The target was LPS:glycosyltransferase.

Target sequence: MNILVTLNANYLGPLTTMLTSLFLNNPGERFTIYLMHSSIDDGALERLGTYIRRHGSELQIIRVGEGEFEDAPVLMHYTKEMYYRLLAHRFLPPEVDRILYLDPDILVLNAVRPLYETDLDGCLYAACYHDKFSVKEINRIRLMPYDIDYYYNSGVLLMNLELQREQIKEDIIYQFVEKNRSRLVMPDQDILNALYSKKIKPLDETLYNYDARFYLYYKLKTNGQCDMDYVINRTVILHFCGKKKPWSRSYSGKFHALYKHYERLTRRGLQAAELPQATAPEEAPPAPRISAASD

Starting minibinder: MTFLEILRELAKEYGLTSVSEEMIEELAQVIEDLLDGDGSKSKEAIVEAAQFLAEVMASRPEAKKLLLAFARYYES

Structure prediction before any mutation:
């Protein structure tokens, strides 16, 4: 199964923890991890690749050159990395027709194969929207002249790369950014929703993009069905949305102990492989988006 | 007054005896969580969060009634 990740060197630690959870909770599966980056040290990538191979999977590096995205509009608080997941189909091998994009601030708790094998039904993506509890973002997009019914989270994307190569036009994305730059809060997520929301197949957020901040909301909404036993036994992707990240000492969220457990397993796996501990930031960089984890 | 204190008083005022203290505590906390996700605690944001949660709780008529009363408390 093909996995896409995009990050800078500061997130190698969280990425390694996420990948550990993926491997441990998907025994017998083989993954090809496509890492799209511009600035990560070759030594760090070699060590990551060694760790991934110890789990029976492989790492493929997609290095974005400095000349890429030269014609792309620049936003004050964002790098060209904001375009990576939207335009990844340009850089991925042409034989890769399907890929699952994952943010690094997640844990994979259960089998991903049912998600990966979802029929895309002619859609460009499959993704989750978090309910209308972030109504401000929907209203902001609709005040731009774009019609959307839902505001999808871009942290988990099943991608139809074959169809994206035919239908996603770089110039249309750049024109959108030029026209709307003063209104963009979560640029990659805002672009996804404004331009492509009608071509996204909706997925169940409690399974495939569970917001770790909203345990009580999910429990109330489902009459107690979506409780802790549900998360542990059924949720596939636990997403640590928000500015506060679970690798920070100040994190106090409901799933902190679970994240610390996978960090410990990762540390032991790296030690057994004689590999150094990867780096992580104390908190997500400040950004005007719906948290680093996209609400 | 905290959201919890206001919800307790409204539940008492409207005689909503099927809404347990645990439910009231959970409703108050979910409203706080919704507002933290939105980044705003204005009266308009509070009313919007309460009305959204009232729709989510439609299968529990007394909880829905409590949340609509909470929204009206902030509209006045």
């Amino acid at each position: 199964m093909n996995i896409l990740v995009t990050l800078n060197a500061n997130y190698l630690g969280p990425l390694t923890t996420m990948l550990t959870s993926l491997f441990l909770n998907n025994p017998g599966e083989r993954f090809t991890i496509y890492l799209m980056h511009s600035s990560i040290d070759d030594g760090a990538l070699e060590r990551l690749g060694t760790y991934i191979r110890r789990h029976g999977s492989e790492l493929q590096i997609i290095r974005v050159g400095e000349g890429e995205f030269e014609d792309a509009p620049v936003l004050m608080h964002y790098t060209k990395e904001m375009y990576y997941r939207l335009l990844a189909h340009r850089f991925l091998p042409p034989e890769v027709d399907r890929i699952l994009y994952l943010d690094p601030d997640i844990l994979v708790l259960n089998a991903v194969r049912p998600l990966y094998e979802t029929d895309l039904d002619g859609c460009l993506y499959a993704a989750c929207y978090h309910d209308k509890f972030s109504v401000k973002e929907i209203n902001r997009i609709r005040l731009m002249p774009y019609d959307i019914d839902y505001y999808y989270n871009s942290g988990v994307l099943l991608m139809n790369l074959e169809l994206q190569r035919e239908q996603i036009k770089e110039d249309i994305i750049y024109q959108f950014v030029e026209k709307n730059r003063s209104r963009l809060v979560m640029p990659d997520q805002d672009i996804l929703n404004a331009l492509y929301s009608k071509k996204i197949k909706p997925l169940d957020e409690t399974l495939y993009n569970y917001d770790a901040r909203f345990y009580l909301y999910y429990k109330l909404k489902t009459n107690g069905q979506c409780d802790m036993d549900y998360v542990i036994n059924r949720t596939v992707i636990l997403h640590f949305c928000g500015k506060k990240k679970p690798w920070s000492r100040s994190y106090s969220g409901k799933f902190h102990a679970l994240y610390k457990h996978y960090e410990r397993l990762t540390r032991r796996g790296l030690q057994a492989a004689e590999l150094p501990q990867a780096t992580a930031p104390e908190e997500a960089p400040p950004a005007p988006r719906i948290s680093a984890a996209s609400d | 007054m905290t959201f919890l204190e206001i919800l307790r008083e409204l539940a008492k005022e409207y005689g909503l005896t099927s809404v347990s203290e645990e439910m009231i505590e959970e409703l108050a906390q979910v409203i706080e969580d919704l507002l933290d996700g939105d980044g705003s605690k204005s009266k308009e944001a509070i009313v919007e969060a309460a009305q959204f949660l009232a729709e989510v709780m439609a299968s529990r008529p007394e909880a829905k009634k409590l949340l609509l009363a909470f929204a009206r408390y902030y509209e006045s």

All structures were computed, and every effect on binding is a prediction drawn from them rather than a measurement.

## Variant 1: L34F

One would expect the L34F variant to bind more tightly than the starting design. On binder helix 2, leucine had rested against target F133 and F214. Phenylalanine kept F214 and exchanged F133 for K132 and Y217, while binder D38 gained a salt bridge to target K132. The broader ring probably suited this aromatic patch. L34F was carried forward.

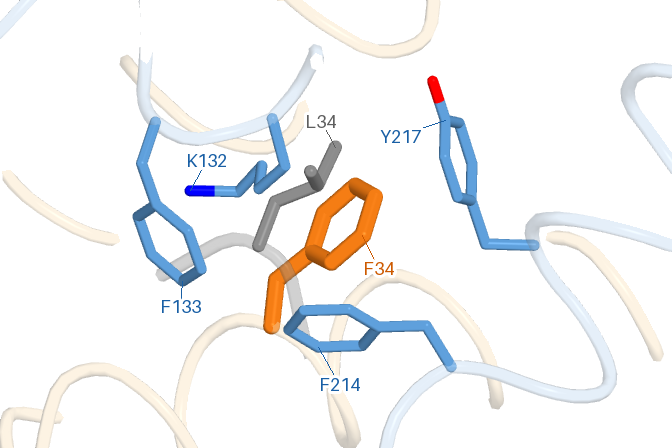
L34F, with the old side chain in gray, the new one in orange, and target K132, F133, F214 and Y217 in blue. Throughout, dashed lines are the polar contacts of just the one model drawn; the text goes by what most predictions agree on, which may be fewer bonds.

## Variant 2: G37A/D38E

Placed in the best design so far, G37A/D38E was predicted to favor binding. On helix 2, G37 had made a backbone hydrogen bond to target R213, whereas alanine's methyl group lay against R213 and F214. The longer E38 traded the salt bridge with target K132 for packing against V135 and K136 and hydrogen bonds to their backbone. Either substitution could have supplied the gain, and both were kept.

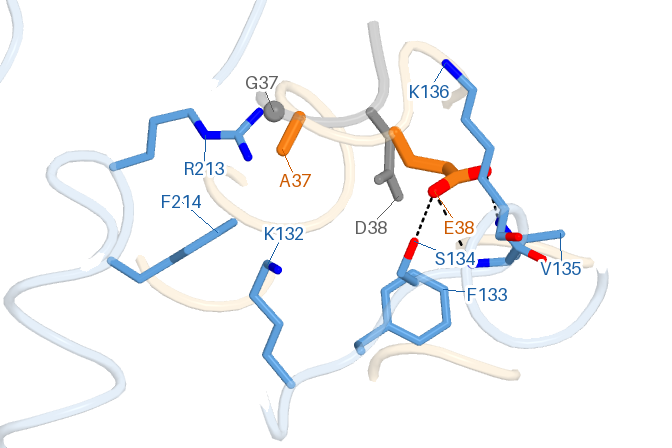
G37A/D38E beside target K132, V135, K136, R213 and F214.

## Variant 3: A49I

Were the binder to take on A49I, the expected result would be essentially no change in binding. Neither side chain at this helix 3 position engaged the target steadily, although binder L53 settled against target Y217. A49I was not kept.

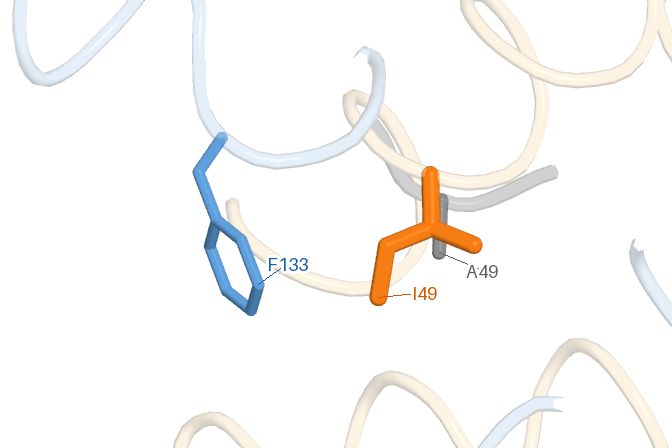
A49I with target F133.

## Variant 4: F34E/D36Y

The F34E/D36Y variant was expected to bind far more weakly than the best design so far. F34 had nestled against target K132, F214 and Y217, but glutamate only grazed K132, F133 and F214. Nearby on helix 2, Y36 replaced a salt bridge to target K244 with a hydrogen bond and packing. Losing the ring, the charge pair or both may have been responsible. The pair was dropped.

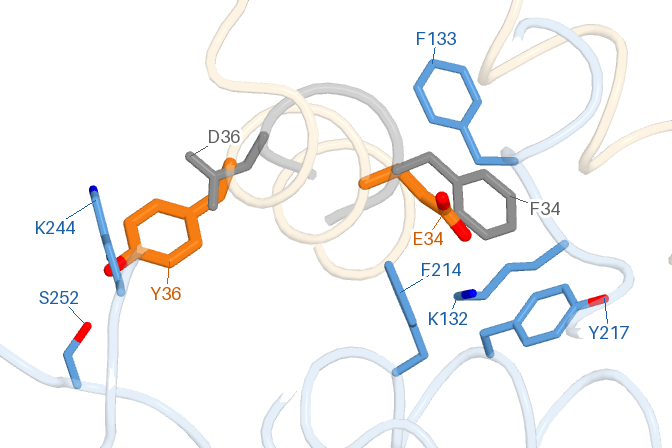
F34E/D36Y with target K132, F133, F214, Y217 and K244.

## Variant 5: A37F/F52Y

In the models, A37F/F52Y seemed unfavorable to binding. F37 retained alanine's contacts with target R213 and F214 and also reached F133. On helix 3, Y52 stayed against target K132 and Y217 and hydrogen-bonded to the latter, but lost D131. The added contacts brought no net benefit, and neither substitution was kept.

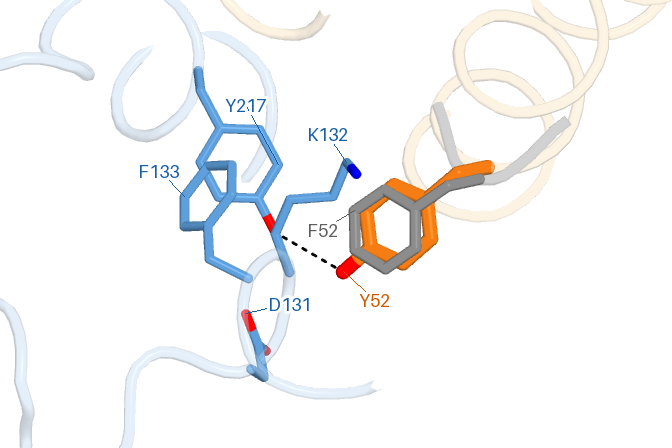
F52Y beside target D131, K132, F133 and Y217.

## Variant 6: F34V

With F34V, the predicted result was a loss of binding. Valine only brushed target F214, where phenylalanine had spanned K132, F214 and Y217. Hydrophobicity alone was apparently insufficient: alongside the leucine and glutamate variants, this suggested a need for the ring's reach and area. F34 stayed.

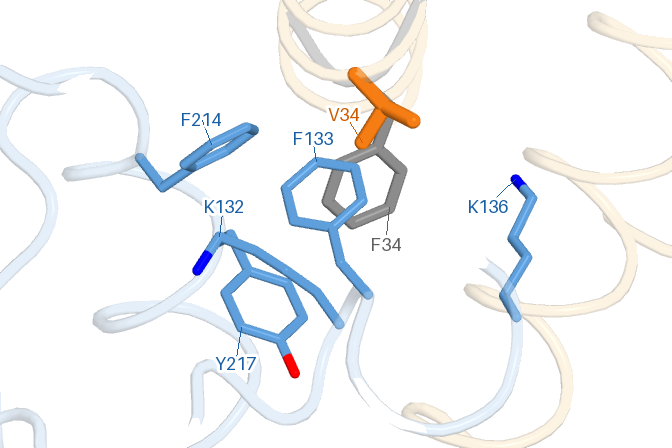
F34V with target K132, F133, F214 and Y217.

## Variant 7: A37M

One would expect the A37M variant to bind more weakly than the best design so far. Like phenylalanine, methionine added target F133 to the R213 and F214 contacts, and binder E38 gained a salt bridge to target K132. These contacts did not explain the loss, though the site may have accommodated a small side chain more easily. A37 stayed.

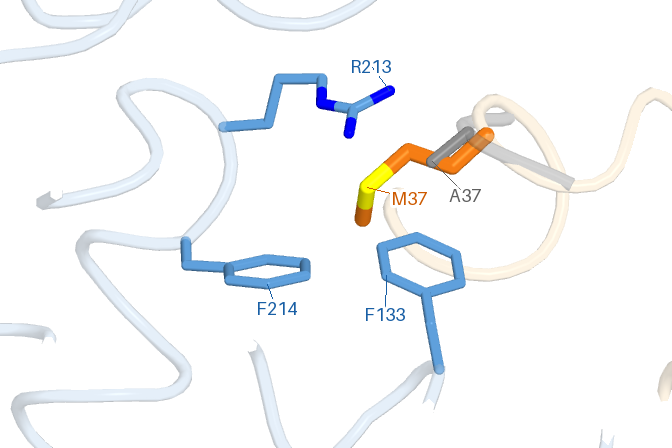
A37M beside target F133, R213 and F214.

## Variant 8: V56Y

Modeled in the best design so far, V56Y seemed highly unfavorable to binding. This helix 3 valine had sat against target Y217 and K221. With tyrosine, the binder could not be placed reliably, so its contacts were unknown. The ring may have been too large for the space. V56 stayed.

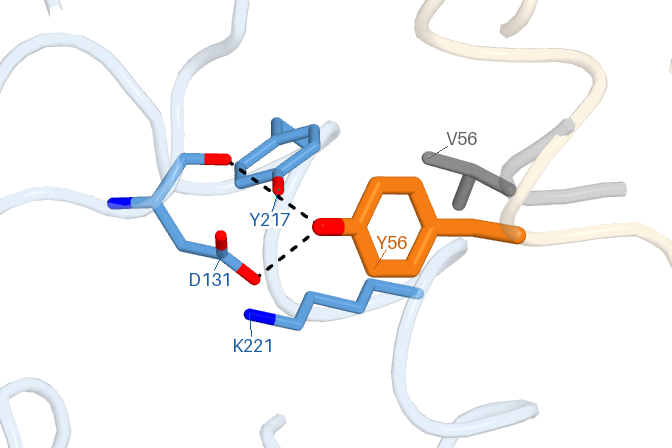
V56Y with target D131, Y217 and K221.

## Variant 9: V30Y/E38V

Were the binder to adopt V30Y/E38V, a large loss of binding would be expected. On helix 2, V30 had met target L216, Y217 and L220, while E38 had hydrogen-bonded to the target backbone at V135 and K136. The variant gave no dependable binding arrangement. Crowding by tyrosine and loss of glutamate's hydrogen bonds were both plausible causes. Neither substitution was retained.

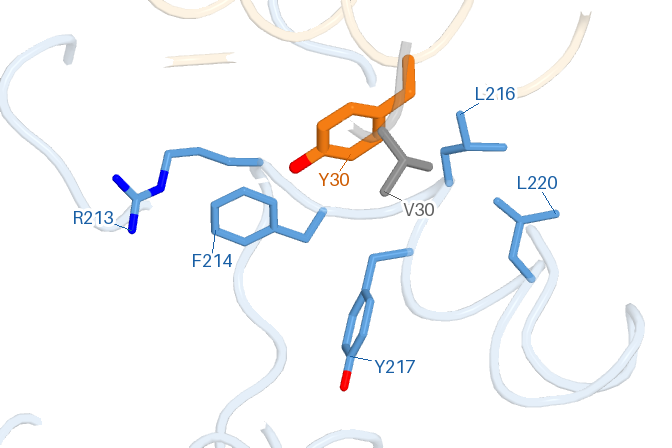
V30Y beside target L216, Y217 and L220.

## Variant 10: E38R/M57D

The E38R/M57D variant was predicted to bind much more weakly than the best design so far. E38R reversed the charge beside target V135 and K136, and M57D put a carboxylate where a helix 3 methionine had covered target L220. Both looked chemically mismatched, but the binder's position became too uncertain to assign new contacts. Both were discarded.

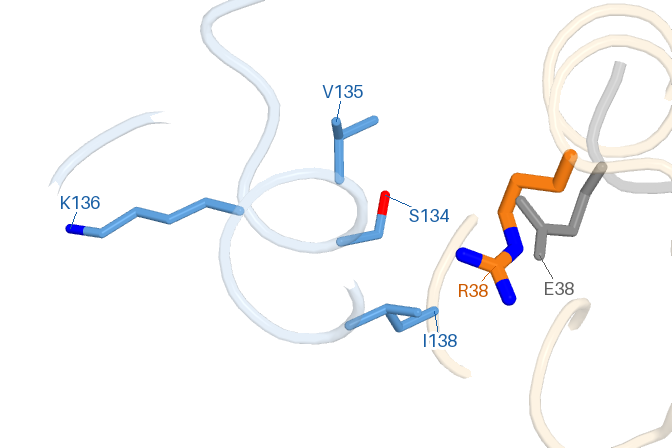
E38R with target S134, V135, K136 and I138.

## Variant 11: A49D/L53M

In the models, A49D/L53M seemed favorable to binding. On helix 3, A49 had lacked a steady partner, whereas aspartate formed a salt bridge with target K132. L53 had only skimmed target Y217, but the longer, flexible methionine lay against Y217 and L220. Binder E38 also paired with target K132, while binder V30 lost target L220. Charge pairing, fuller packing or both could have helped, and the pair was carried forward.

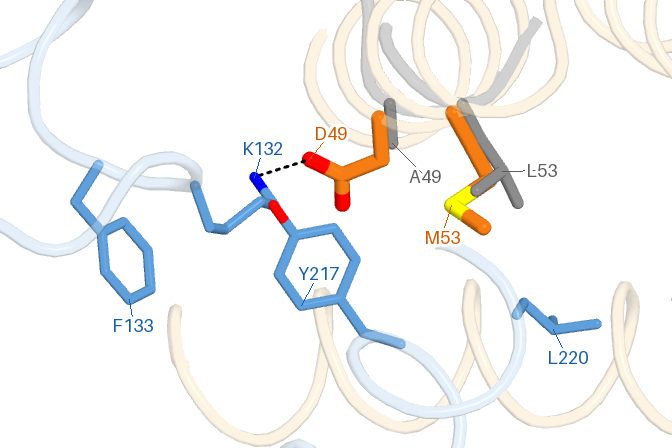
A49D/L53M beside target K132, F133, Y217 and L220.

## Variant 12: D33W/A37Q

With D33W/A37Q, the computed result was a large loss of binding. On helix 2, D33 had lightly touched target R213, F214 and L216, and tryptophan, despite its size, only grazed R213. Q37 hydrogen-bonded to target R213 and met F133, but gave up alanine's packing on R213 and F214. Gains elsewhere, including a salt bridge from binder E22 to target K219, apparently did not compensate. The pair was dropped.

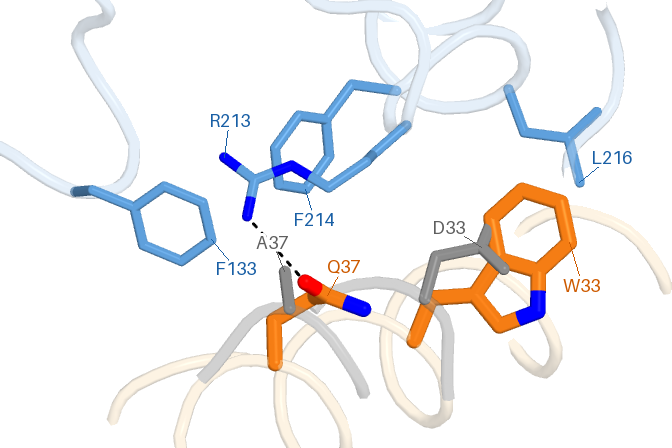
D33W/A37Q with target F133, R213, F214 and L216.

## Variant 13: E26V/M57R

One would expect the E26V/M57R variant to bind more weakly than the best design so far. On helix 2, V26 kept target L220 but lost glutamate's contact with L216 and salt bridge to K219. R57 still lay against target L220 and added a hydrogen bond to its backbone. The lost salt bridge or the extra positive charge near the target's lysines may have been costly. Neither substitution was kept.

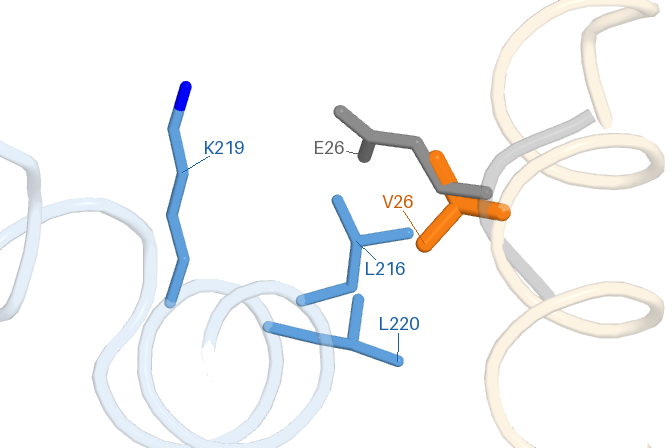
E26V beside target L216, K219 and L220.

## Variant 14: A37Q/S59H

Placed in the best design so far, A37Q/S59H was predicted to be unfavorable to binding. Q37 kept the packing on target R213 and F214 and hydrogen-bonded to R213. In the binder loop after helix 3, S59 had scarcely reached target N223, whereas histidine met K221 and N223 and hydrogen-bonded to the L220 backbone. The contacts left the loss unexplained, although it fitted a preference for alanine at 37. Both were discarded.

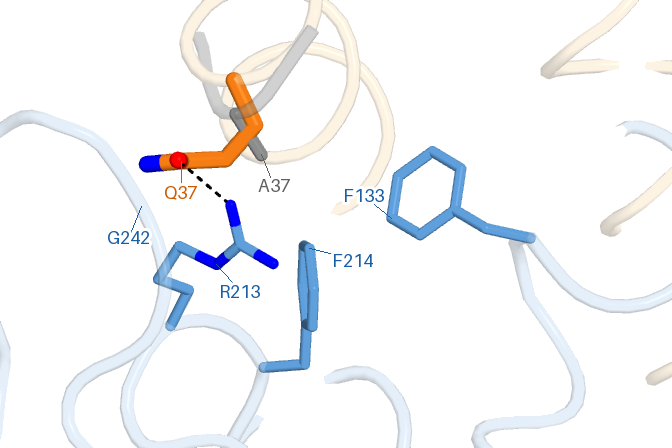
A37Q with target F133, R213, F214 and G242.

## Variant 15: E48Q/M53W

Were the binder to take on E48Q/M53W, the expected result would be a large loss of binding. On helix 3, Q48 lost glutamate's faint contact with target K136. W53 met target Y217 and L220 as methionine had, but binder A37 came away from target R213. The bulky indole may have shifted the binder, though it was not tested alone. The pair was dropped.

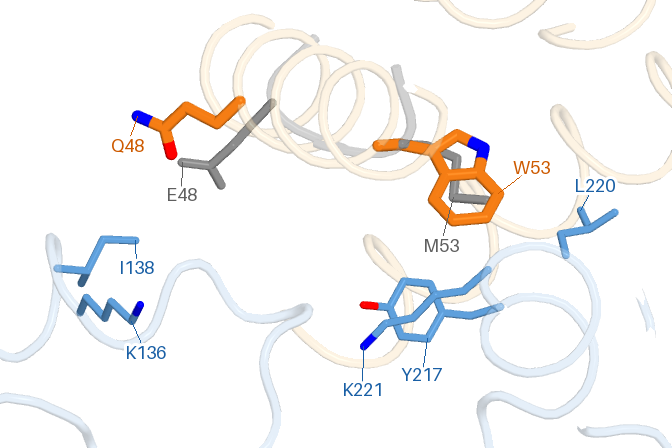
E48Q/M53W beside target K136, Y217 and L220.

## Variant 16: K41P/D49N

The K41P/D49N variant was expected to bind about as tightly as the best design so far. Binder loop position 41 had no steady target contact before or after. N49 replaced the salt bridge to target K132 with a hydrogen bond, suggesting that a neutral polar partner could suffice. Binder V30 regained target L220, and binder F52 lost target D131. Neither substitution was kept.

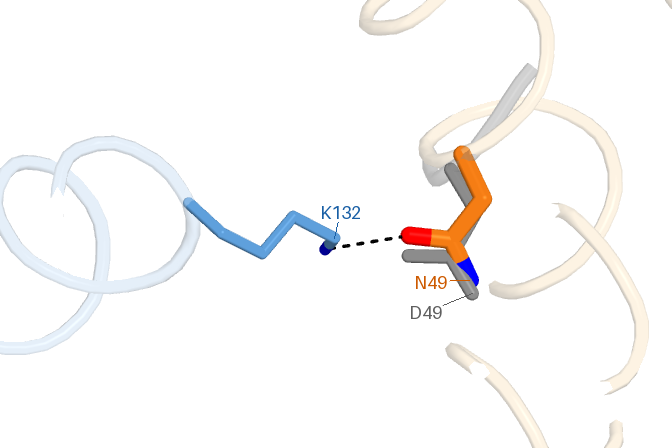
D49N with target K132.

## Final design

The best design overall carried L34F/G37A/D38E/A49D/L53M. It had a confidently modeled interface and was predicted to bind far more tightly than the starting design.

Final sequence: MTFLEILRELAKEYGLTSVSEEMIEELAQVIEDFLDAEGSKSKEAIVEDAQFMAEVMASRPEAKKLLLAFARYYES

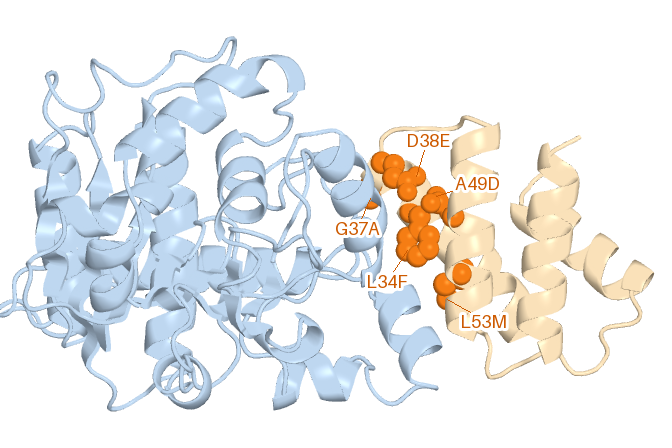
The final complex, with the target in pale blue, the binder in pale orange, and side chains that differ from the start as orange spheres.

## What the predictions favored

On binder helix 2, the predictions favored an aromatic ring at 34, against target K132, F214 and Y217, and a small alanine at 37, against target R213 and F214. On helix 3, binder F52, M53, V56 and M57 formed a nonpolar face over target Y217, L220 and K221, with a flexible side chain apparently preferred at 53 and a compact one at 56.

Around this core, acidic binder residues paired with target lysines: E26 with K219, D36 with K244, and E38 and D49 with K132. Their individual contributions were not isolated, and asparagine seemed acceptable at 49.

The clearest things to avoid were shrinking binder F34 and enlarging A37 or V56. On the less direct evidence of paired substitutions, the predictions also disfavored large aromatics at 30, 33 or 53, charge at 34 or 57, and removal of the acids at 26, 36 or 38.